Engineer: The target is a PepSY domain-containing protein from an unclassified Mesorhizobium: MNDNEADERVAFALGITVEELAELDWDITDNSSDDGLLYSYIVTVQPDGPPHIVDKIDGLDPATLSVHIDANVFDEPDGPEEE

The starting binder is a nanobody: QVQLQESGGGLVQAGGSLRLSCAASGRTSSPNAMGWFRKAPGKEREFVAAINLIIDRIYYADSVKGRFAFSRDNAKNTVYLQMNSLKPEDTAVYYCVAAERLFRPRIEEENFDYWGQGTQVTVSS

Modelled complex:
């Protein structure tokens, strides 16, 4: 339940569907300052993912297979559309 | 190196409950993922539950969803597995595991670098 909603938010931030994200093996870590200020999350995908899905992820670093997404990706939205 | 110490295993009647604990220690004592695998006689090791400690998200194997609850101690590198409504098929050695990253949805034993010694859980019918 909660993990499905979190996955939908990550998929949206990556520009793909949650079904497409489910075909990747991916990890999420943080990009924080030494004193704990969160700048962004870092999504990393495994290299064996389907290329037609991986190619949709804008900004994916080809050397690390990682991309930054907004630190507010899991925040509760103010408005109804953001949910 | 990360060292993992499990506790809380034992013998319990079907329908009963047990709570497993796992404490992580070592020079690099802040793993980003912790979890549990189990090994029953005659079966391969199987994933039970894991947490991404960075985003505080918990993932369960389908066979334990709704019965097992994973939690952690905020101040310590300790995680817990509350096992309720236990069945004889839950009988296994339970291993605490840890890794730098939690790749999913395929959570496989090869993804975990650190393994505890295991604690026996036996559920009698």
């Amino acid at each position: 339940m909660n993990d499905n909603e979190a996955d939908e938010r990550v998929a949206f931030a990556l520009g793909i569907t949650v079904e497409e994200l489910a075909e990747l093996d991916w990890d999420i870590t943080d990009n924080s300052s030494d004193d704990g200020l969160l700048y962004s999350y870092i999504v990393t995908v495994q290299p064996d993912g389907p290329p037609h899905i991986v190619d949709k992820i804008d900004g994916l670093d080809p050397a690390t297979l990682s991309v930054h997404i907004d630190a507010n990706v899991f925040d509760e939205p103010d408005g109804p559309e953001e949910e | 190196q990360v060292q993992l110490q499990e506790s809380g295993g034992g013998l319990v009647q079907a329908g009963g409950s047990l709570r497993l604990s796992c404490a992580a220690s070592g020079r690099t004592s802040s793993p980003n993922a912790m979890g549990w695998f189990r090994k029953a006689p005659g079966k391969e090791r199987e994933f039970v539950a894991a947490i991404n400690l960075i985003i505080d998200r918990i993932y369960y194997a389908d066979s334990v969803k709704g019965r097992f609850a994973f939690s952690r101690d905020n101040a310590k590198n300790t995680v817990y597995l509350q096992m309720n409504s236990l069945k004889p098929e839950d009988t296994a050695v339970y291993y605490c595991v840890a890794a730098e990253r939690l790749f999913r949805p395929r959570i496989e034993e090869e993804n975990f670098d650190y393994w505890g010694q295991g604690t026996q859980v036996t559920v009698s019918s």

How does it sit?

Analyst: All structures and binding effects here are computed predictions, not measurements. The binder's CDR3 loop lies along a target strand, with R104 hydrogen-bonded backbone to backbone with target W26. Binder R101, R104 and R106 form salt bridges to target D27, D7 and D25 respectively, and R106 also reaches D48. In CDR2, N52 bonds to the backbone of target I28, I54 and I55 supply nonpolar contact, and R57 and Y59 meet the helix carrying target D3 and A6.

Engineer: The first round puts I55V and R101K into the binder. What happens?

Analyst: The pair is predicted to destabilize the complex greatly. Binder I55 rests against target I28, Y41 and F74, whereas the shorter valine only grazes F74. Lysine keeps the charge at 101 but loses the salt bridge to target D27 and the hydrogen bond to T44. The starting design remains the parent, the best so far, on which the next replacements are made.

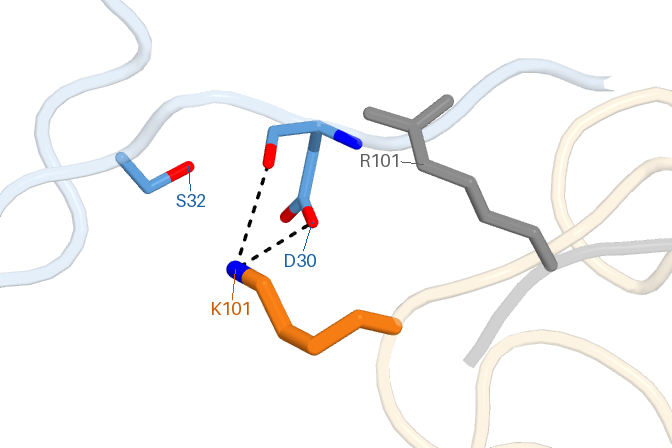
R101K near target D30 and S32, with the old binder overlaid on the new pose, the old side chain gray, the new orange and target residues blue. Only one of the repeated predictions is pictured each time, with dashes for its possible hydrogen bonds; the description keeps to bonds found in a majority of the models.

Engineer: What about F103L and R104I, in CDR3?

Analyst: They are predicted to diminish binding, so the parent stays. Leucine gains target D25 but gives up the ring's contacts with D27 and T44. Isoleucine keeps the backbone bond to target W26 and leans against that residue, but cannot pair with D7. Binder L102 and R106 also lose backbone hydrogen bonds.

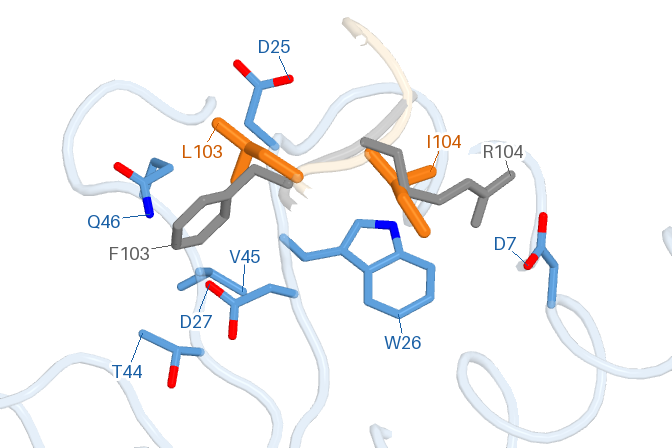
F103L and R104I with target D7, W26, D27 and T44.

Engineer: And F103Y with R104V?

Analyst: This pair is predicted to boost binding, and it becomes the parent. Tyrosine keeps the contacts with target W26, D27, T44 and Q46 and adds D25. Valine preserves the backbone bond to W26 and drops the D7 salt bridge, which binder R57 takes up. Binder R106 loses target D48 but bonds to the E23 backbone. Neither replacement can be credited alone.

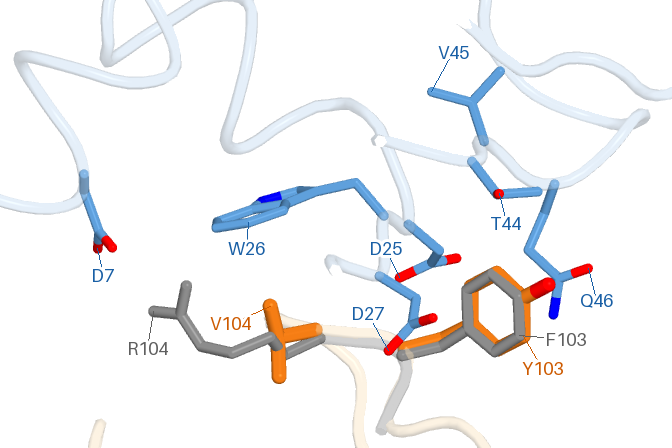
F103Y and R104V with target D7, D25, W26 and Q46.

Engineer: Next are N32I in CDR1 and R57S in CDR2.

Analyst: These are predicted to diminish binding sharply, and are dropped. No reliable pose emerges, so the new contacts are unknown. In the parent, N32 only brushes target T29, while R57 pairs with D3 and D7. Removing a positive charge beside that acidic helix is a plausible cost.

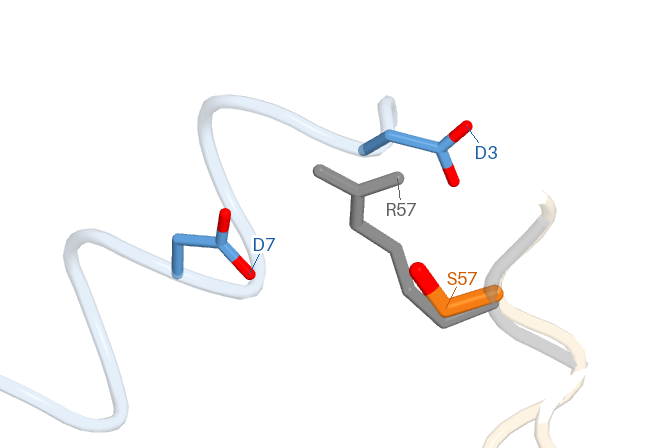
R57S on the parent's pose, near target D3 and D7.

Engineer: How do R101T and L102K fare in CDR3?

Analyst: They are predicted to destabilize the complex severely, leaving its arrangement uncertain and the parent unchanged. Target D27 had engaged both the R101 side chain and the L102 backbone. Threonine cannot form a salt bridge, and a lysine next door apparently does not compensate.

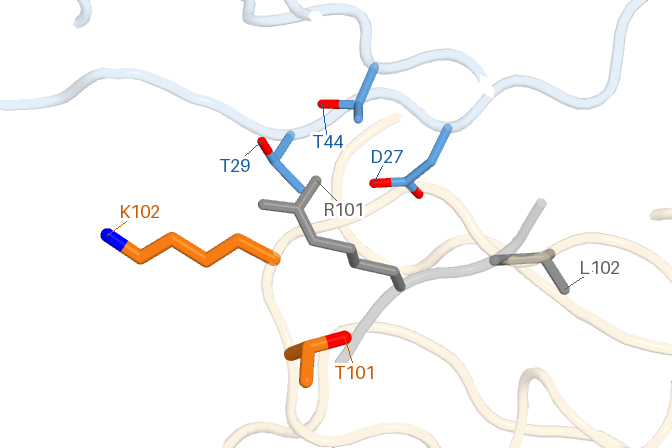
R101T and L102K on the parent's pose, beside target D27, T29 and T44.

Engineer: What do Y103I and V104R do?

Analyst: They are predicted to stabilize the complex, and both carry forward. Isoleucine touches target D25 and Q46, giving up W26, D27 and T44. The restored R104 keeps the W26 backbone bond and regains the D7 salt bridge. Binder R57 leaves D7 and bonds to the backbone of target M1, while binder Y59 and R101 gain contact with D3 and T29 respectively. These gains may outweigh the lost ring contacts.

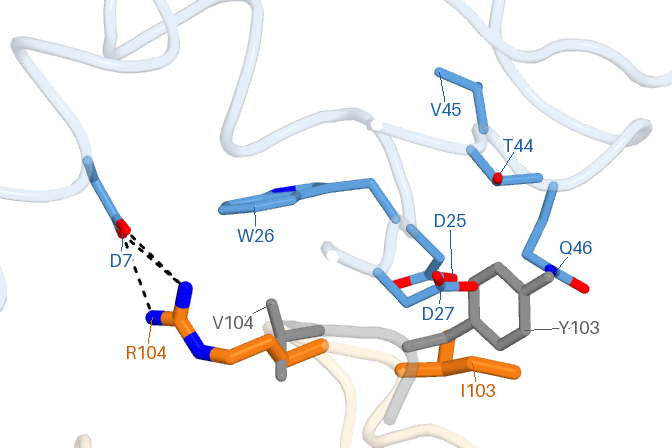
Y103I and V104R with target D7, D25, W26 and Q46.

Engineer: From that parent, what about I54N and R104H?

Analyst: The pair is predicted to diminish binding greatly and is discarded. Asparagine stays against target T29 and swaps packing for a hydrogen bond at D30. Histidine adds contact with target W26 but loses the D7 salt bridge, and the contacts just gained by binder R57, Y59 and R101 disappear. New hydrogen bonds need not repay such losses.

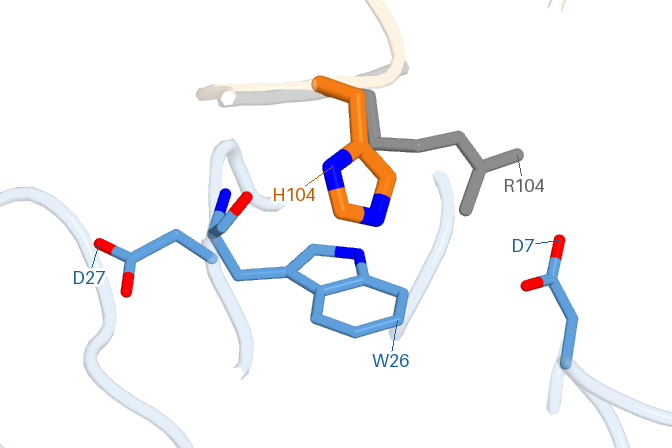
R104H with target D7, W26 and D27.

Engineer: And R101L with R106Y, both in CDR3?

Analyst: They are predicted to destabilize the complex strongly, with no dependable pose, so the parent stands. Its R101 pairs with target D27, while R106 pairs with D25 and bonds to the backbone of A22, E23 and L24. Arginine suits the exposed carbonyls at a helix end, and neither replacement supplies its charge.

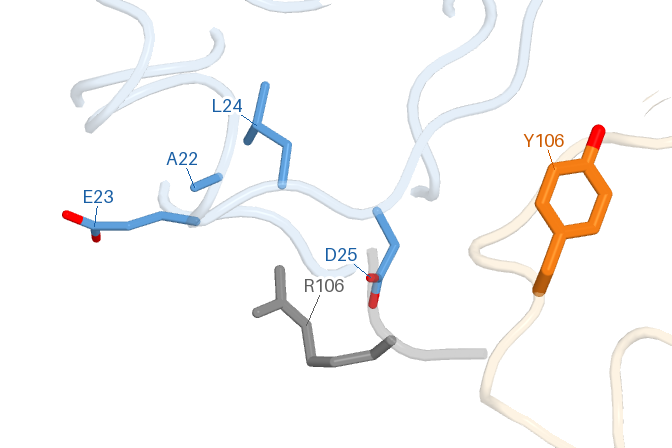
R106Y on the parent's pose, near target A22, E23, L24 and D25.

Engineer: This round combines I58R in CDR2 with R101H.

Analyst: That is predicted to diminish binding steeply, and neither is kept. The variant cannot be placed with confidence. Binder I58 only skims target D3, so it has little contact to lose, but histidine, shorter and mostly neutral, is probably a poor substitute for arginine at target D27.

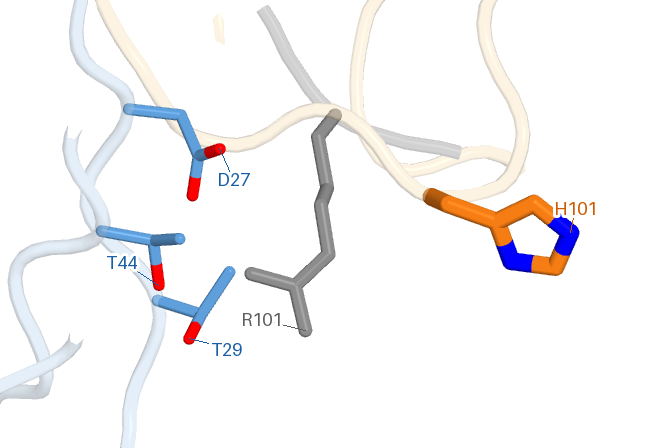
R101H on the parent's pose, beside target D27, T29 and T44.

Engineer: What comes of R104F and P105S?

Analyst: They are predicted to destabilize the complex greatly, so the parent remains. The new geometry is uncertain, but phenylalanine cannot form the salt bridge to target D7. Binder P105 had nestled against target A22, and exchanging its rigid ring for serine may loosen CDR3.

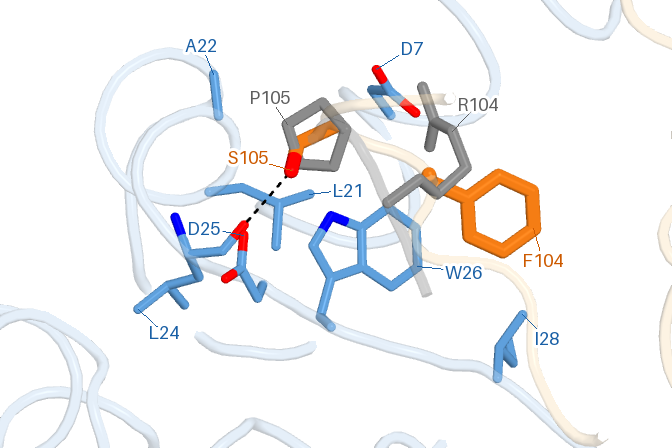
R104F and P105S with target D7, A22 and W26.

Engineer: How about P105I and R106Q?

Analyst: These are predicted to diminish binding heavily and are set aside, with no trustworthy pose. Isoleucine offers target A22 a nonpolar surface but lacks proline's backbone constraint. Glutamine can donate hydrogen bonds, yet has no charge for target D25. Either loss could matter.

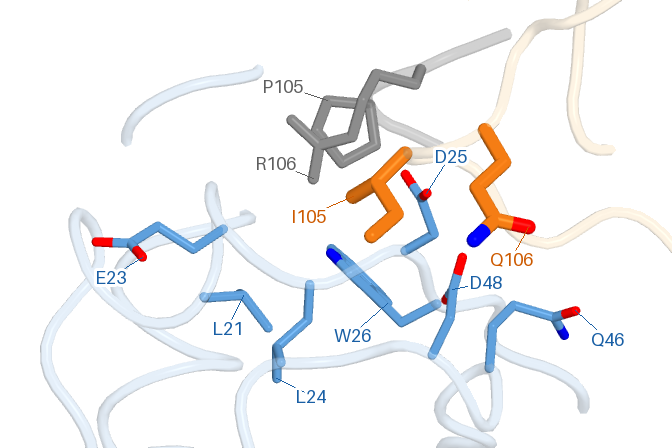
P105I and R106Q on the parent's pose, near target E23, L24 and D25.

Engineer: Next is N52S in CDR2, with P105R.

Analyst: The combination is predicted to destabilize the complex severely and is not retained. Its contacts are unresolved. Serine may be too short for the bond N52 makes to the backbone of target I28, while arginine puts a long, charged chain where proline met A22.

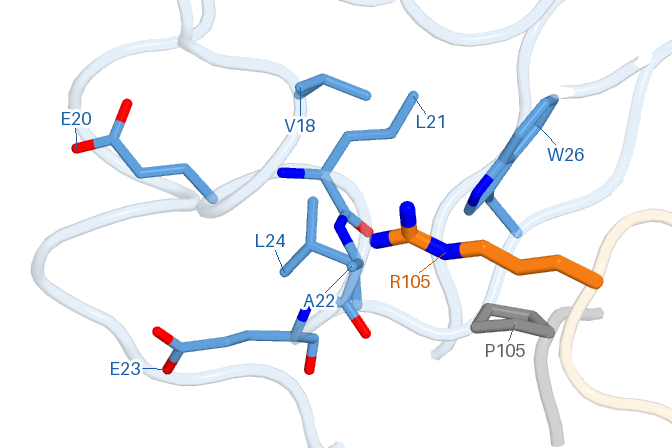
P105R on the parent's pose, near target E20, A22 and E23.

Engineer: And the leucine replacements R57L and P105L?

Analyst: They are predicted to diminish binding sharply, leaving no clear pose, and the parent holds. Leucine cannot reproduce R57's salt bridge to target D3 or its bonds to the M1 and N2 backbone. Losing the proline beside target A22 may add to the cost.

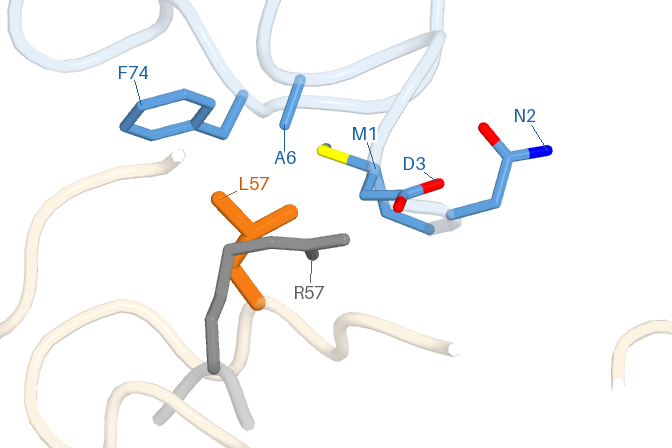
R57L with target M1, N2, D3 and A6.

Engineer: What happens with L53W in CDR2 and I103Y?

Analyst: The pair is predicted to destabilize the complex greatly and is dropped. Neither residue at binder position 53 touches the target steadily, and tyrosine regains target W26, D27 and T44 while keeping D25 and Q46. The contacts do not explain this result, and Y103 was earlier part of a favorable pair.

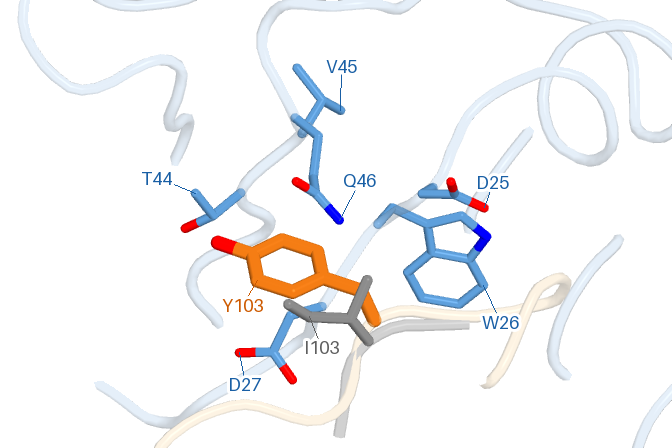
I103Y with target D25, W26, D27, T44 and Q46.

Engineer: How does I55L do alongside R106H?

Analyst: Together they are predicted to diminish binding strongly, so the parent is unchanged. Without a settled pose, the reasons are inferences. Leucine branches differently and may fit target I28, Y41 and F74 less well, while histidine probably cannot span target A22 to D25 as arginine does.

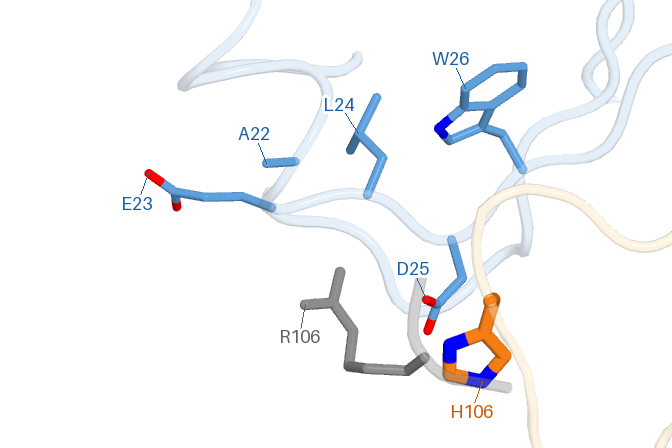
R106H on the parent's pose, beside target A22 through W26.

Engineer: What about R101F and L102F?

Analyst: They are predicted to destabilize the complex substantially, and neither carries forward. The binder's placement is uncertain. Its L102 only lightly touched target W26 and D27, but R101 supplied a salt bridge to D27 that an aromatic ring cannot.

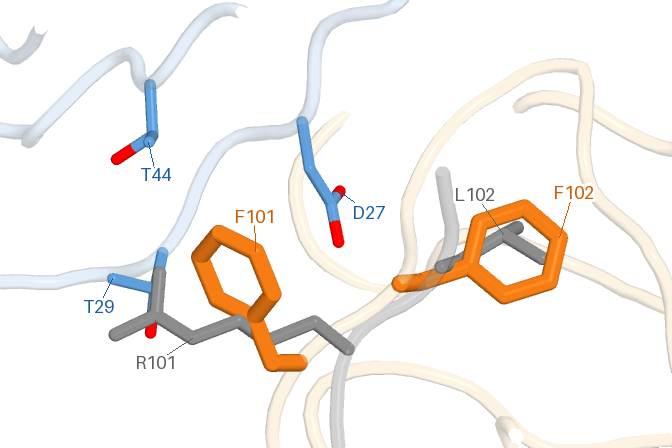
R101F and L102F with target D27, T29 and T44.

Engineer: And Y59T in CDR2 with L102I?

Analyst: This pair is predicted to diminish binding greatly and is discarded, again without a reliable pose. Threonine may not reach target D3 as tyrosine does. Isoleucine branches close to the backbone and could disturb CDR3, even though L102 makes little direct contact.

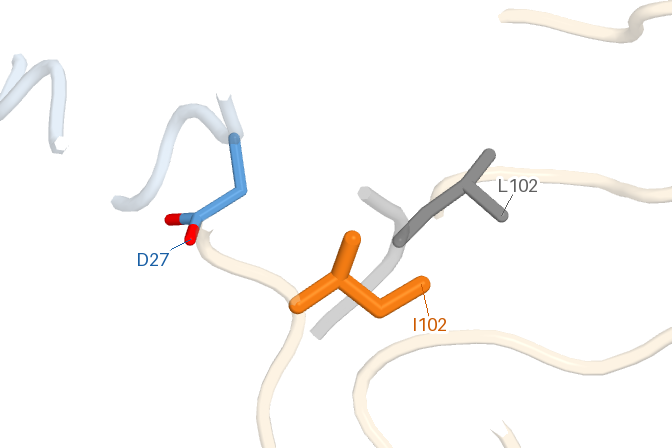
L102I on the parent's pose, near target D27.

Engineer: What do Y59L and P105Q give?

Analyst: They are predicted to destabilize the complex severely, so the parent stays. No new contacts can be assigned. The replacements remove the rings that met target D3 and A22, and may cost both packing and loop rigidity.

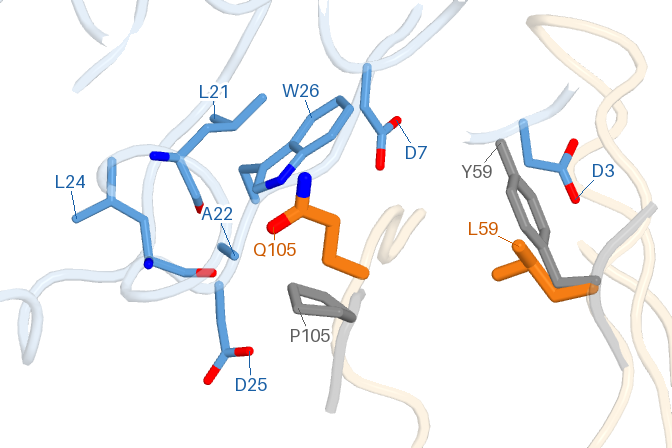
Y59L and P105Q with target D3, D7, A22 and W26.

Engineer: Which design is best overall?

Analyst: The one from round six, which is predicted to boost binding greatly over the start. Position 104 returned to arginine, so its only net replacement is F103I: QVQLQESGGGLVQAGGSLRLSCAASGRTSSPNAMGWFRKAPGKEREFVAAINLIIDRIYYADSVKGRFAFSRDNAKNTVYLQMNSLKPEDTAVYYCVAAERLIRPRIEEENFDYWGQGTQVTVSS

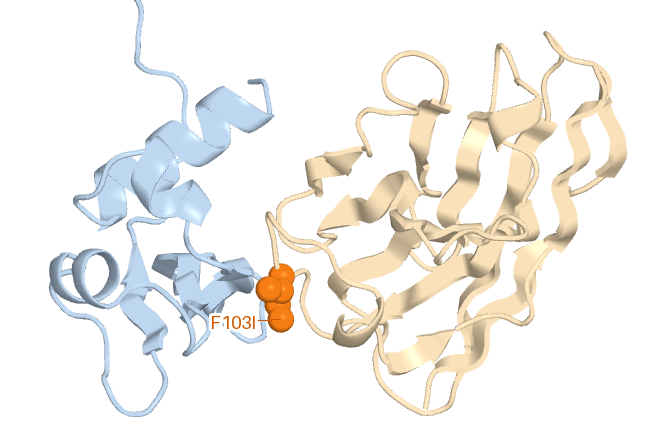
The final complex, with the target pale blue, the binder pale orange and the F103I side chain as orange spheres.

Engineer: What does this target want from a binder?

Analyst: The predictions favor arginines facing its acidic surface: binder R57 at target D3, R101 at D27, R104 at D7, and R106 at D25 and the neighboring backbone. Position 104 also bonds through its backbone to target W26, and it accepted valine alongside Y103, when R57 covered D7. At 103, isoleucine is favored over the starting phenylalanine despite touching less of the target.

Around these, the predictions favor binder N52 for its hydrogen bond to target I28, nonpolar I54 against T29 and D30, I55 against I28, Y41 and F74, aromatic Y59 at D3, and rigid P105 at A22. They argue against replacing R57, R101, P105 or R106, since every variant doing so is predicted to diminish binding greatly, although those replacements came in pairs and their separate costs remain uncertain.